The starting design is an antibody Fv that sits across a helix, loop and strand of the DUF3168 domain-containing protein from Caldiarchaeum subterraneum.

Target: MTWLTSLVEQLVQTIRGEAGIPVYVGWRPATTLPMATLQIRNCEITPLDLSANIHLITADVQIDFWHSSAKACDETVEKTLAALEQARGSLGIFFLGVEGLADVGDEKAFRKMLLLRLKTVK

Starting Fv: VH: EVQLVESGGGLVQPGGSLRLSCAASGFTIKDYNMNWVRQAPGKGLEWVSYISKSSYGKYYADSVKGRFTISRDNAKNSLYLQMNSLRAEDTAVYYCARVMDGDGDNLFPLSLAYWGQGTLVTVSS VL: DIVMTQSPLSLPVTPGEPASISCRSSQSLELDFGLNQLDWYLQKPGQSPQLLIYLASTRASGVPDRFSGSGSGTDFTLKISRVEAEDVGVYYCMQSLSLYTFGQGTRLEIK

Folding the sequences together gives this model.
């Protein structure tokens, strides 16, 4: 499953480079601000060529952002979407869609949850 | 061969302004995060600013926030640092730096692999 | 803000002897997959900084194998197994987890 680890790592580094914040894999409570978490919520794998070991990957990705203000959260979401759209070619992503964007209550910070669907071939 | 050449340093009085330039060759600047790092005479390195490859992300050290503006011109393959309201504490050699290329299995560390020779800024009455 | 603290700040060494430089961060630099966002740089006299080690332990291209990095979380070490005259300069650690912060530097000198 090295292709999934590679995809996750590339997503993390793309977001970190653009947004200037740490991005952790797997949900966790915010300990410092700002930060984000990235989770693969679902991953469908459809064989396209079993003899060549080629598969269609459809992944649902949740990214949560914590920041000190609502404006800063919104800006971070915008930077993240711009970075992912610009990196589609290098990431091998032929479909990228926003499935949801929501403010989420949090006691100590402003939190925004971004849900994405992406498709790639591996 | 990757090269970065800074220019625009000089002597300026407190409260004045300077614009630093970094001319890049051997790569296309639009594909990389670009940084400014400074070093006061006899002192250590201090990160100043970076601009993300999309240019939507622009970040500054607290010591320069509100006074310095980072920008790039992809057509000229050049990075800039506009420095306003200069203080004596801004006296330093200013380096332009680029992040490294990916390493092996698509890792992209944010490490600063390429550096220019630096340009000296002196803020003095 | 992440604070980076190096020790020692001055390190006189006899050629051929080992050297060790410590770097500590105010918070963990570890991301997933064991990836610590910690670099080491060398600035030789009169030169620009050069990258030596990235991700705590990976040597940059062209860096001799006498240089090694280790550590994780908040505590990191750069080691030089046998110091050569060309190793003279100032060594900096740097975190890249959240923007960038350099340590104060360690001046390595031949005694």
């Amino acid at each position: 499953m090295t292709w999934l680890t590679s995809l996750v790592e590339q997503l993390v580094q793309t977001i970190r480079g653009e947004a200037g914040i740490p991005v952790y894999v797997g949900w966790r409570p915010a300990t410092t601000l700002p930060m984000a978490t990235l989770q693969i919520r679902n991953c469908e794998i459809t064989p396209l060529d079993l003899s060549a070991n080629i598969h269609l990957i459809t992944a649902d990705v949740q990214i949560d952002f914590w920041h000190s203000s609502a404006k800063a959260c919104d800006e971070t979401v915008e930077k993240t979407l711009a970075a992912l759209e610009q990196a589609r070619g290098s990431l091998g992503i032929f479909f990228l869609g926003v499935e949801g964007l929501a403010d989420v209550g949090d006691e100590k910070a402003f939190r925004k949850m971004l849900l994405l669907r992406l498709k790639t071939v591996k | 061969e990757v090269q970065l050449v800074e220019s625009g340093g000089g002597l300026v009085q407190p409260g004045g302004s300077l614009r630093l330039s970094c001319a890049a060759s051997g790569f296309t600047i639009k594909d990389y995060n670009m940084n400014w790092v400074r070093q006061a005479p006899g002192k250590g390195l201090e990160w100043v600013s970076y601009i993300s490859k999309s240019s939507y992300g622009k970040y500054y050290a607290d010591s320069v926030k509100g006074r310095f503006t980072i920008s790039r011109d992809n057509a000229k393959n050049s990075l800039y640092l506009q420095m306003n309201s200069l203080r004596a504490e801004d006296t330093a050699v200013y380096y332009c730096a680029r992040v490294m290329d990916g390493d092996g299995d698509n890792l992209f560390p944010l490490s600063l692999a390429y550096w220019g020779q630096g340009t000296l800024v002196t803020v003095s009455s | 803000d992440i604070v980076m603290t190096q020790s020692p700040l001055s390190l006189p060494v006899t050629p051929g002897e080992p050297a060790s430089i410590s770097c500590r961060s105010s918070q963990s630099l570890e991301l997933d997959f064991g990836l610590n966002q910690l670099d080491w740089y060398l600035q030789k006299p009169g030169q620009s900084p050069q990258l030596l080690i990235y991700l705590a332990s990976t040597r940059a291209s062209g860096v001799p194998d006498r240089f090694s990095g280790s550590g994780s979380g908040t505590d990191f070490t750069l080691k030089i197994s046998r110091v050569e005259a060309e190793d003279v300069g100032v060594y900096y650690c740097m975190q890249s987890l959240s923007l960038y912060t350099f340590g104060q530097g360690t001046r390595l000198e031949i005694k």

Nothing here is measured in a lab: every structure and effect is a computed prediction. H: and L: mark the binder's heavy and light chains, each numbered sequentially; unprefixed residues are the target's.

H:Asn33 and H:Tyr50 hydrogen-bond to the Gly17 backbone, H:Ser52 and H:Ser54 to Glu18, and H:Tyr59 to Lys79 and the backbone of Glu18 and Ala19. Arg16 is surrounded by H:Leu110, L:Leu31, L:Gln37 and L:Ser96, while L:Asp32 holds the Val25 backbone and forms a salt bridge with Arg28.

With H:S54A, H:L110V and L:L97F in place, the binder is predicted to fall far short of the start. It shifts to another site: H:Ala54 meets Val98, H:Val110 grazes Phe94 and Phe95, and L:Phe97 trades Pro22 for Arg88, Gly89 and Ser90. Losing the hydroxyl that held Glu18 may help dislodge it.

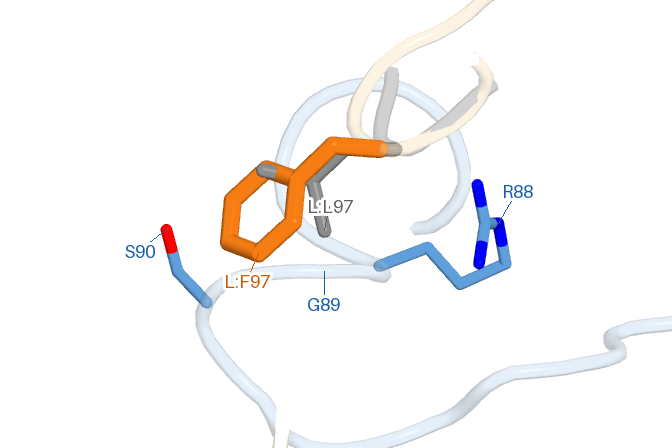
L:L97F near Arg88, Gly89 and Ser90, with the old binder laid onto the new pose (old side chain gray, new orange, target blue). Dashes in these pictures mark polar contacts in a single prediction; some don't hold up in repeat predictions, and the text doesn't count them.

My guess is that H:Y56P, L:E30V and L:L35V together greatly weaken predicted binding. No reliable pose emerges. The two light-chain positions had little contact to lose, whereas H:Tyr56 rested on Ala82. Proline removes that ring and may distort CDR-H2.

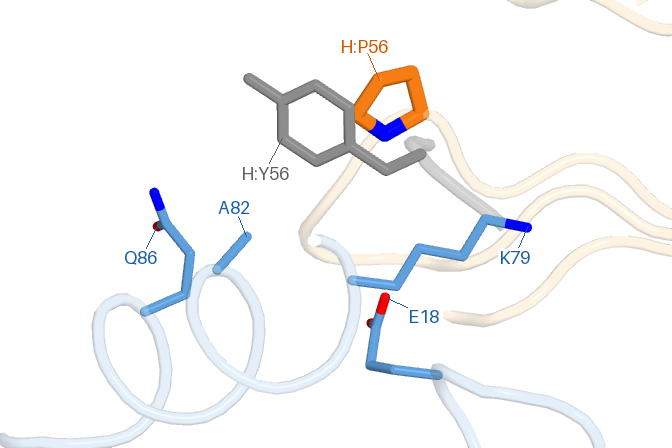
H:Y56P with Glu18, Lys79, Ala82 and Gln86.

Computationally, the combination of H:L107R, L:L31D and L:L35R is predicted to weaken binding sharply. L:Arg35 gains a salt bridge to Glu9, but H:Arg107 leaves that glutamate, and L:Asp31 loses the leucine's packing against Arg16 and Tyr24. Putting an acid near an arginine doesn't guarantee they pair.

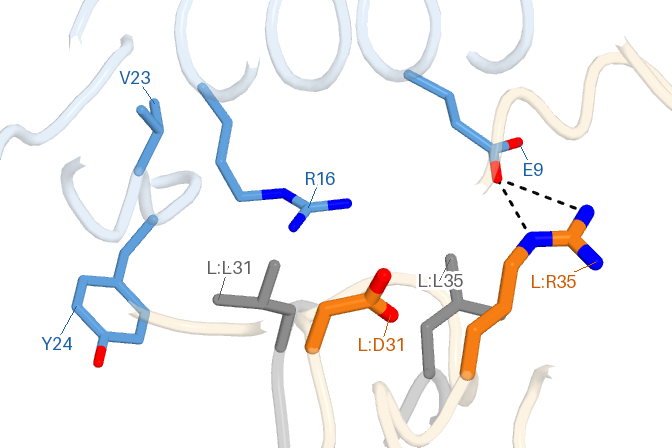
L:L31D and L:L35R with Glu9, Arg16, Val23 and Tyr24.

Carrying H:L110Y, L:D32A and L:L97I, the mutant is expected to do far worse than the working design, which is still the start. The binder relocates, with H:Tyr110 hydrogen-bonding to Glu85 and Arg88, L:Ala32 against Phe94 and L:Ile97 against Gly89. Alanine cannot reproduce the aspartate's polar grip on Val25 and Arg28, a plausible contributor.

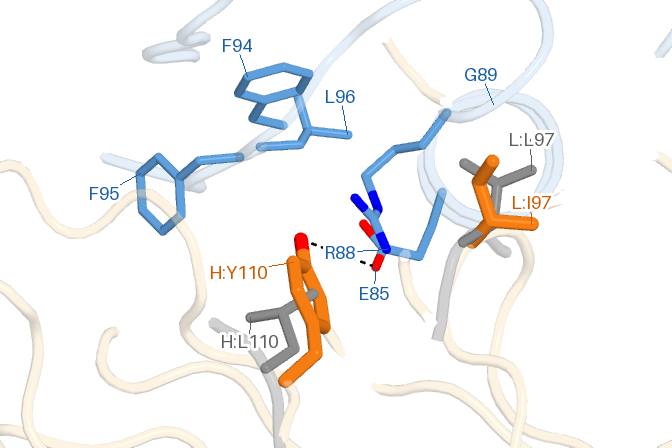
H:L110Y and L:L97I near Glu85, Arg88 and Gly89, with the old binder laid onto the new pose.

I'd expect H:L107R alone to leave binding about unchanged. The leucine's contact with Glu9 goes, the arginine finds no steady partner, and H:Asn106 comes off Gln10. Those contacts seem dispensable here, which points toward the L:L31D and L:L35R pair in the earlier triple. The working design keeps its leucine.

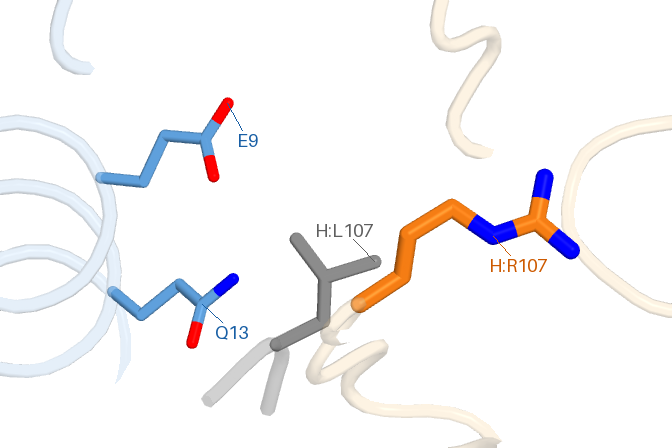
H:L107R with Glu9 and Gln13.

In the calculations, H:Y50P, L:L31I and L:S98G give much weaker predicted binding. The pose is uncertain, so I can only reason from the old contacts. Proline removes the tyrosine's hydrogen bond to Gly17, and isoleucine, branching closer to the backbone, may fit Arg16 and Tyr24 less well.

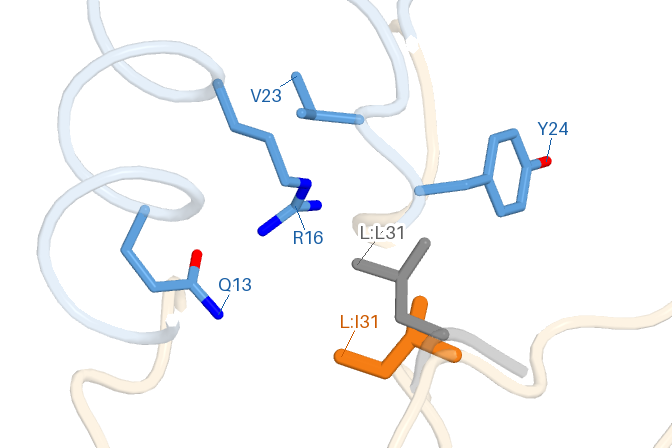
L:L31I near Arg16 and Tyr24, with the mutant laid onto the earlier pose.

With H:L107I, L:L31V and L:S98N, the binder is predicted to underperform the working design. H:Ile107 only brushes Glu9, and L:Val31 keeps Tyr24 but loses Arg16. New packing of L:Asn98 on Pro22 and H:Tyr59 on Gly20 doesn't compensate. Valine may be too short to span both of the leucine's partners.

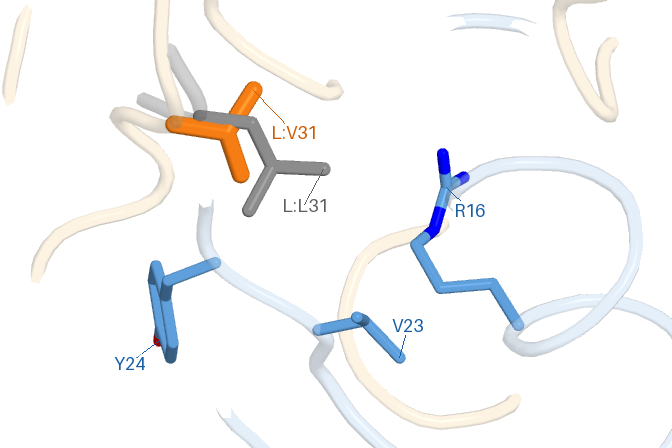
L:L31V with Arg16, Val23 and Tyr24.

My reading is that H:S52R, H:N106K and L:L31Y severely weaken modelled binding. The binder cannot be placed with confidence. All three side chains grow: H:Ser52 had hydrogen-bonded to Glu18, H:Asn106 to Ser6, and L:Leu31 already lay against Arg16 and Tyr24, so crowding is a reasonable suspicion.

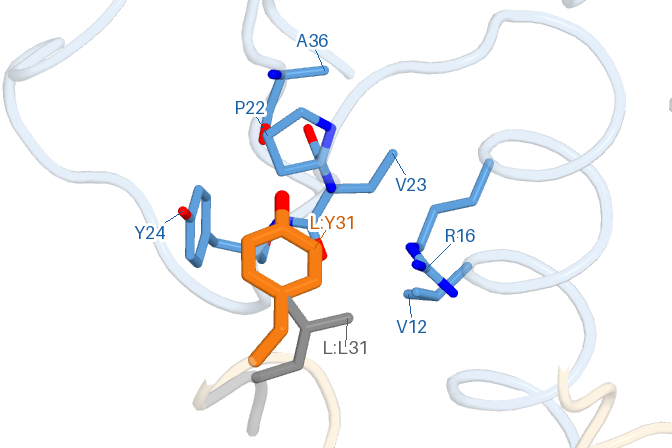
L:L31Y near Arg16, Pro22 and Tyr24, with the mutant laid onto the earlier pose.

When modelled, H:Y59L, H:D105G and L:D32N are predicted to weaken binding greatly, leaving no dependable pose. H:Asp105 hardly reached Ser6, but the other two positions were well engaged. Leucine lacks the tyrosine's ring and hydroxyl for Glu18, Ala19 and Lys79, and neutral asparagine cannot form the Arg28 salt bridge.

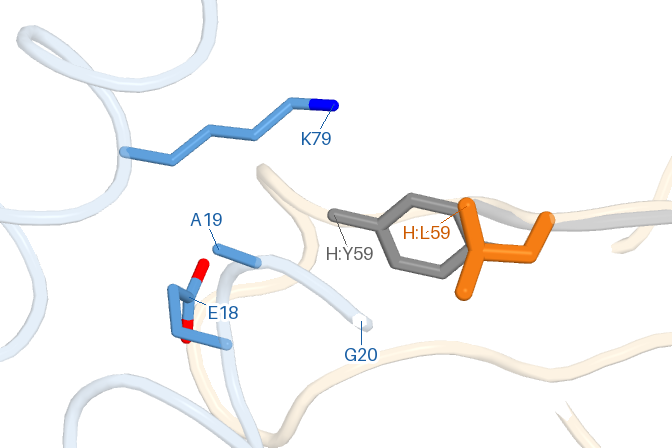
H:Y59L near Glu18, Ala19 and Lys79, with the mutant laid onto the earlier pose.

With H:S54I, H:Y59F and L:L97Q in place, the mutant is predicted to trail the working design by a wide margin. Its pose is also unresolved. Two hydroxyls disappear from around Glu18, and a polar amide replaces the leucine on Pro22; either change could matter.

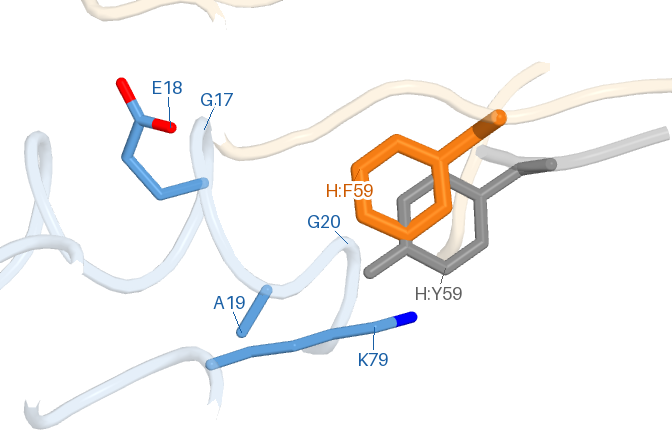
H:Y59F with Gly17, Glu18, Ala19, Gly20 and Lys79.

My guess is that H:P109A strengthens predicted binding. The proline had no steady contact and alanine only skims Gln13, but its neighbours engage. The H:Leu107 backbone hydrogen-bonds to Gln13, and H:Phe108 leans on Glu9 while its backbone bonds to Arg16. Removing proline's constraint probably lets CDR-H3 settle against the helix. Meanwhile H:Asn33 loses its bond to Gly17, H:Tyr59 its bond to Lys79, and H:Asn106 its contact with Gln10. This becomes the working design.

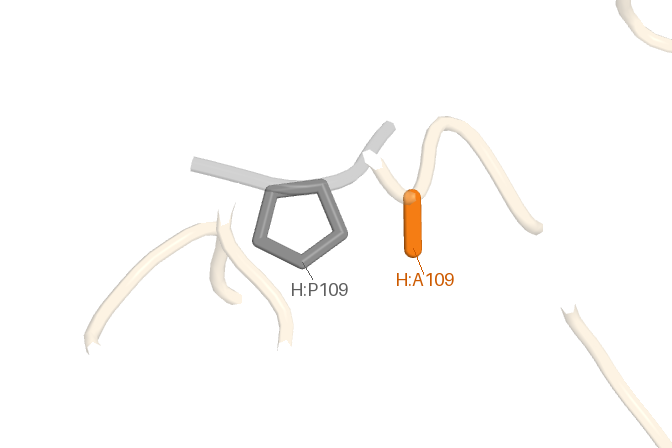
H:P109A, with no target residue close enough to draw.

On that background, H:F108L, L:D32S and L:S98E are predicted to weaken binding. H:Leu108 keeps the phenylalanine's partners and picks up Gln13 as H:Leu107 stops packing there. L:Glu98 rests on Pro22 and Pro34, and H:Tyr59 regains Lys79. L:Ser32 still bonds to the Val25 backbone but gives up the Arg28 salt bridge, which may outweigh the gains.

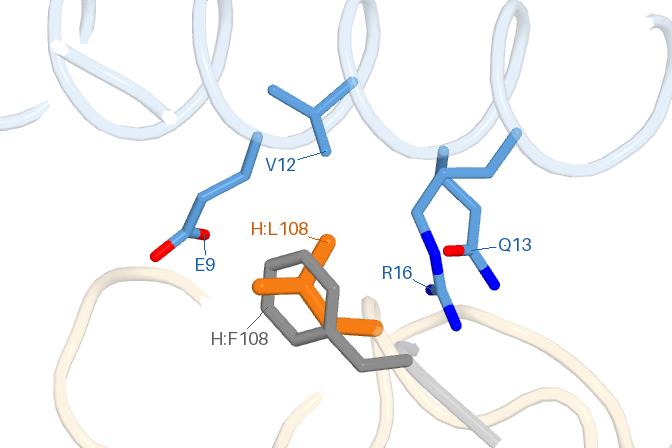
H:F108L with Glu9, Val12, Gln13 and Arg16.

Given L:L31R, L:D32E and L:L97V, the binder is expected to fare far worse than the working design. No convincing pose remains. Arginine puts positive charge where leucine lay against Arg16, Pro22 and Tyr24, so repulsion is possible. Glutamate may overshoot the aspartate's position, and valine offers Pro22 less surface.

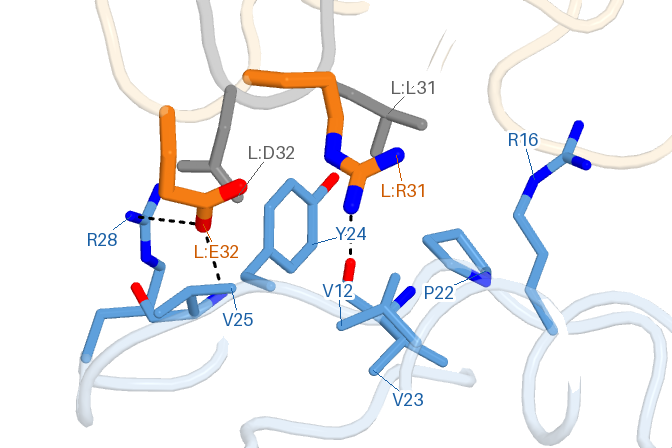
L:L31R and L:D32E with Arg16, Tyr24, Val25 and Arg28.

I'd expect H:N33I, H:S54T and H:Y56R to strengthen binding. H:Ile33 sits against Gly17, which the asparagine scarcely reached. H:Thr54 keeps a hydrogen bond to Glu18 and, with its extra methyl, packs against Glu18, Ala83 and Gln86. H:Arg56 retains Ala82 but not Lys79, which bonds to H:Tyr59 again. H:Phe108 also adds contact with Gln13, and L:Asp32 with Val25. Closer packing may explain the gain, though no single mutation can be credited. All three are kept.

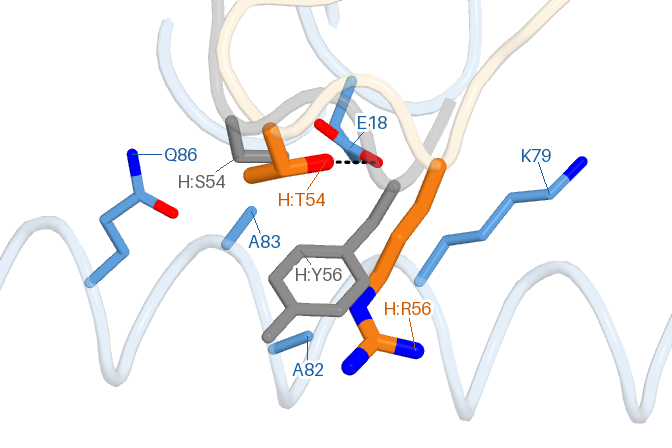
H:S54T and H:Y56R with Glu18, Lys79, Ala82, Ala83 and Gln86.

The best design combines H:N33I, H:S54T, H:Y56R and H:P109A. It has a confidently modelled interface and is predicted to bind far better than the start.

Final Fv: VH: EVQLVESGGGLVQPGGSLRLSCAASGFTIKDYIMNWVRQAPGKGLEWVSYISKTSRGKYYADSVKGRFTISRDNAKNSLYLQMNSLRAEDTAVYYCARVMDGDGDNLFALSLAYWGQGTLVTVSS VL: DIVMTQSPLSLPVTPGEPASISCRSSQSLELDFGLNQLDWYLQKPGQSPQLLIYLASTRASGVPDRFSGSGSGTDFTLKISRVEAEDVGVYYCMQSLSLYTFGQGTRLEIK

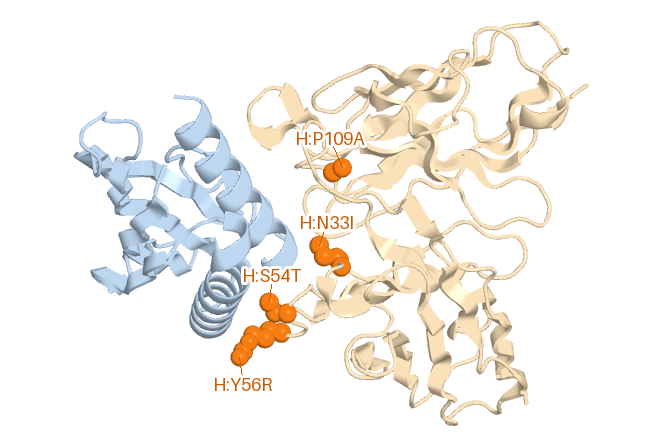
The final complex, target pale blue and binder pale orange, with side chains changed from the start as orange spheres.

For this target, the predictions favor hydroxyl-bearing side chains around Gly17 and Glu18 (H:Tyr50, H:Ser52, H:Thr54, H:Tyr59), with nonpolar H:Ile33 alongside. They also favor alanine over proline at H:109, the only improvement isolated, with the neighbouring backbone bonding to Gln13 and Arg16. H:Leu110 and L:Leu31 supply aliphatic packing around Arg16, L:Leu97 covers Pro22, and the short, acidic L:Asp32 serves both Val25 and Arg28.

They argue against putting prolines in CDR-H2, stripping its hydroxyls, or replacing L:Leu31, L:Asp32 or L:Leu97, even conservatively. Those warnings all come from combined mutations, so each position's share remains an inference.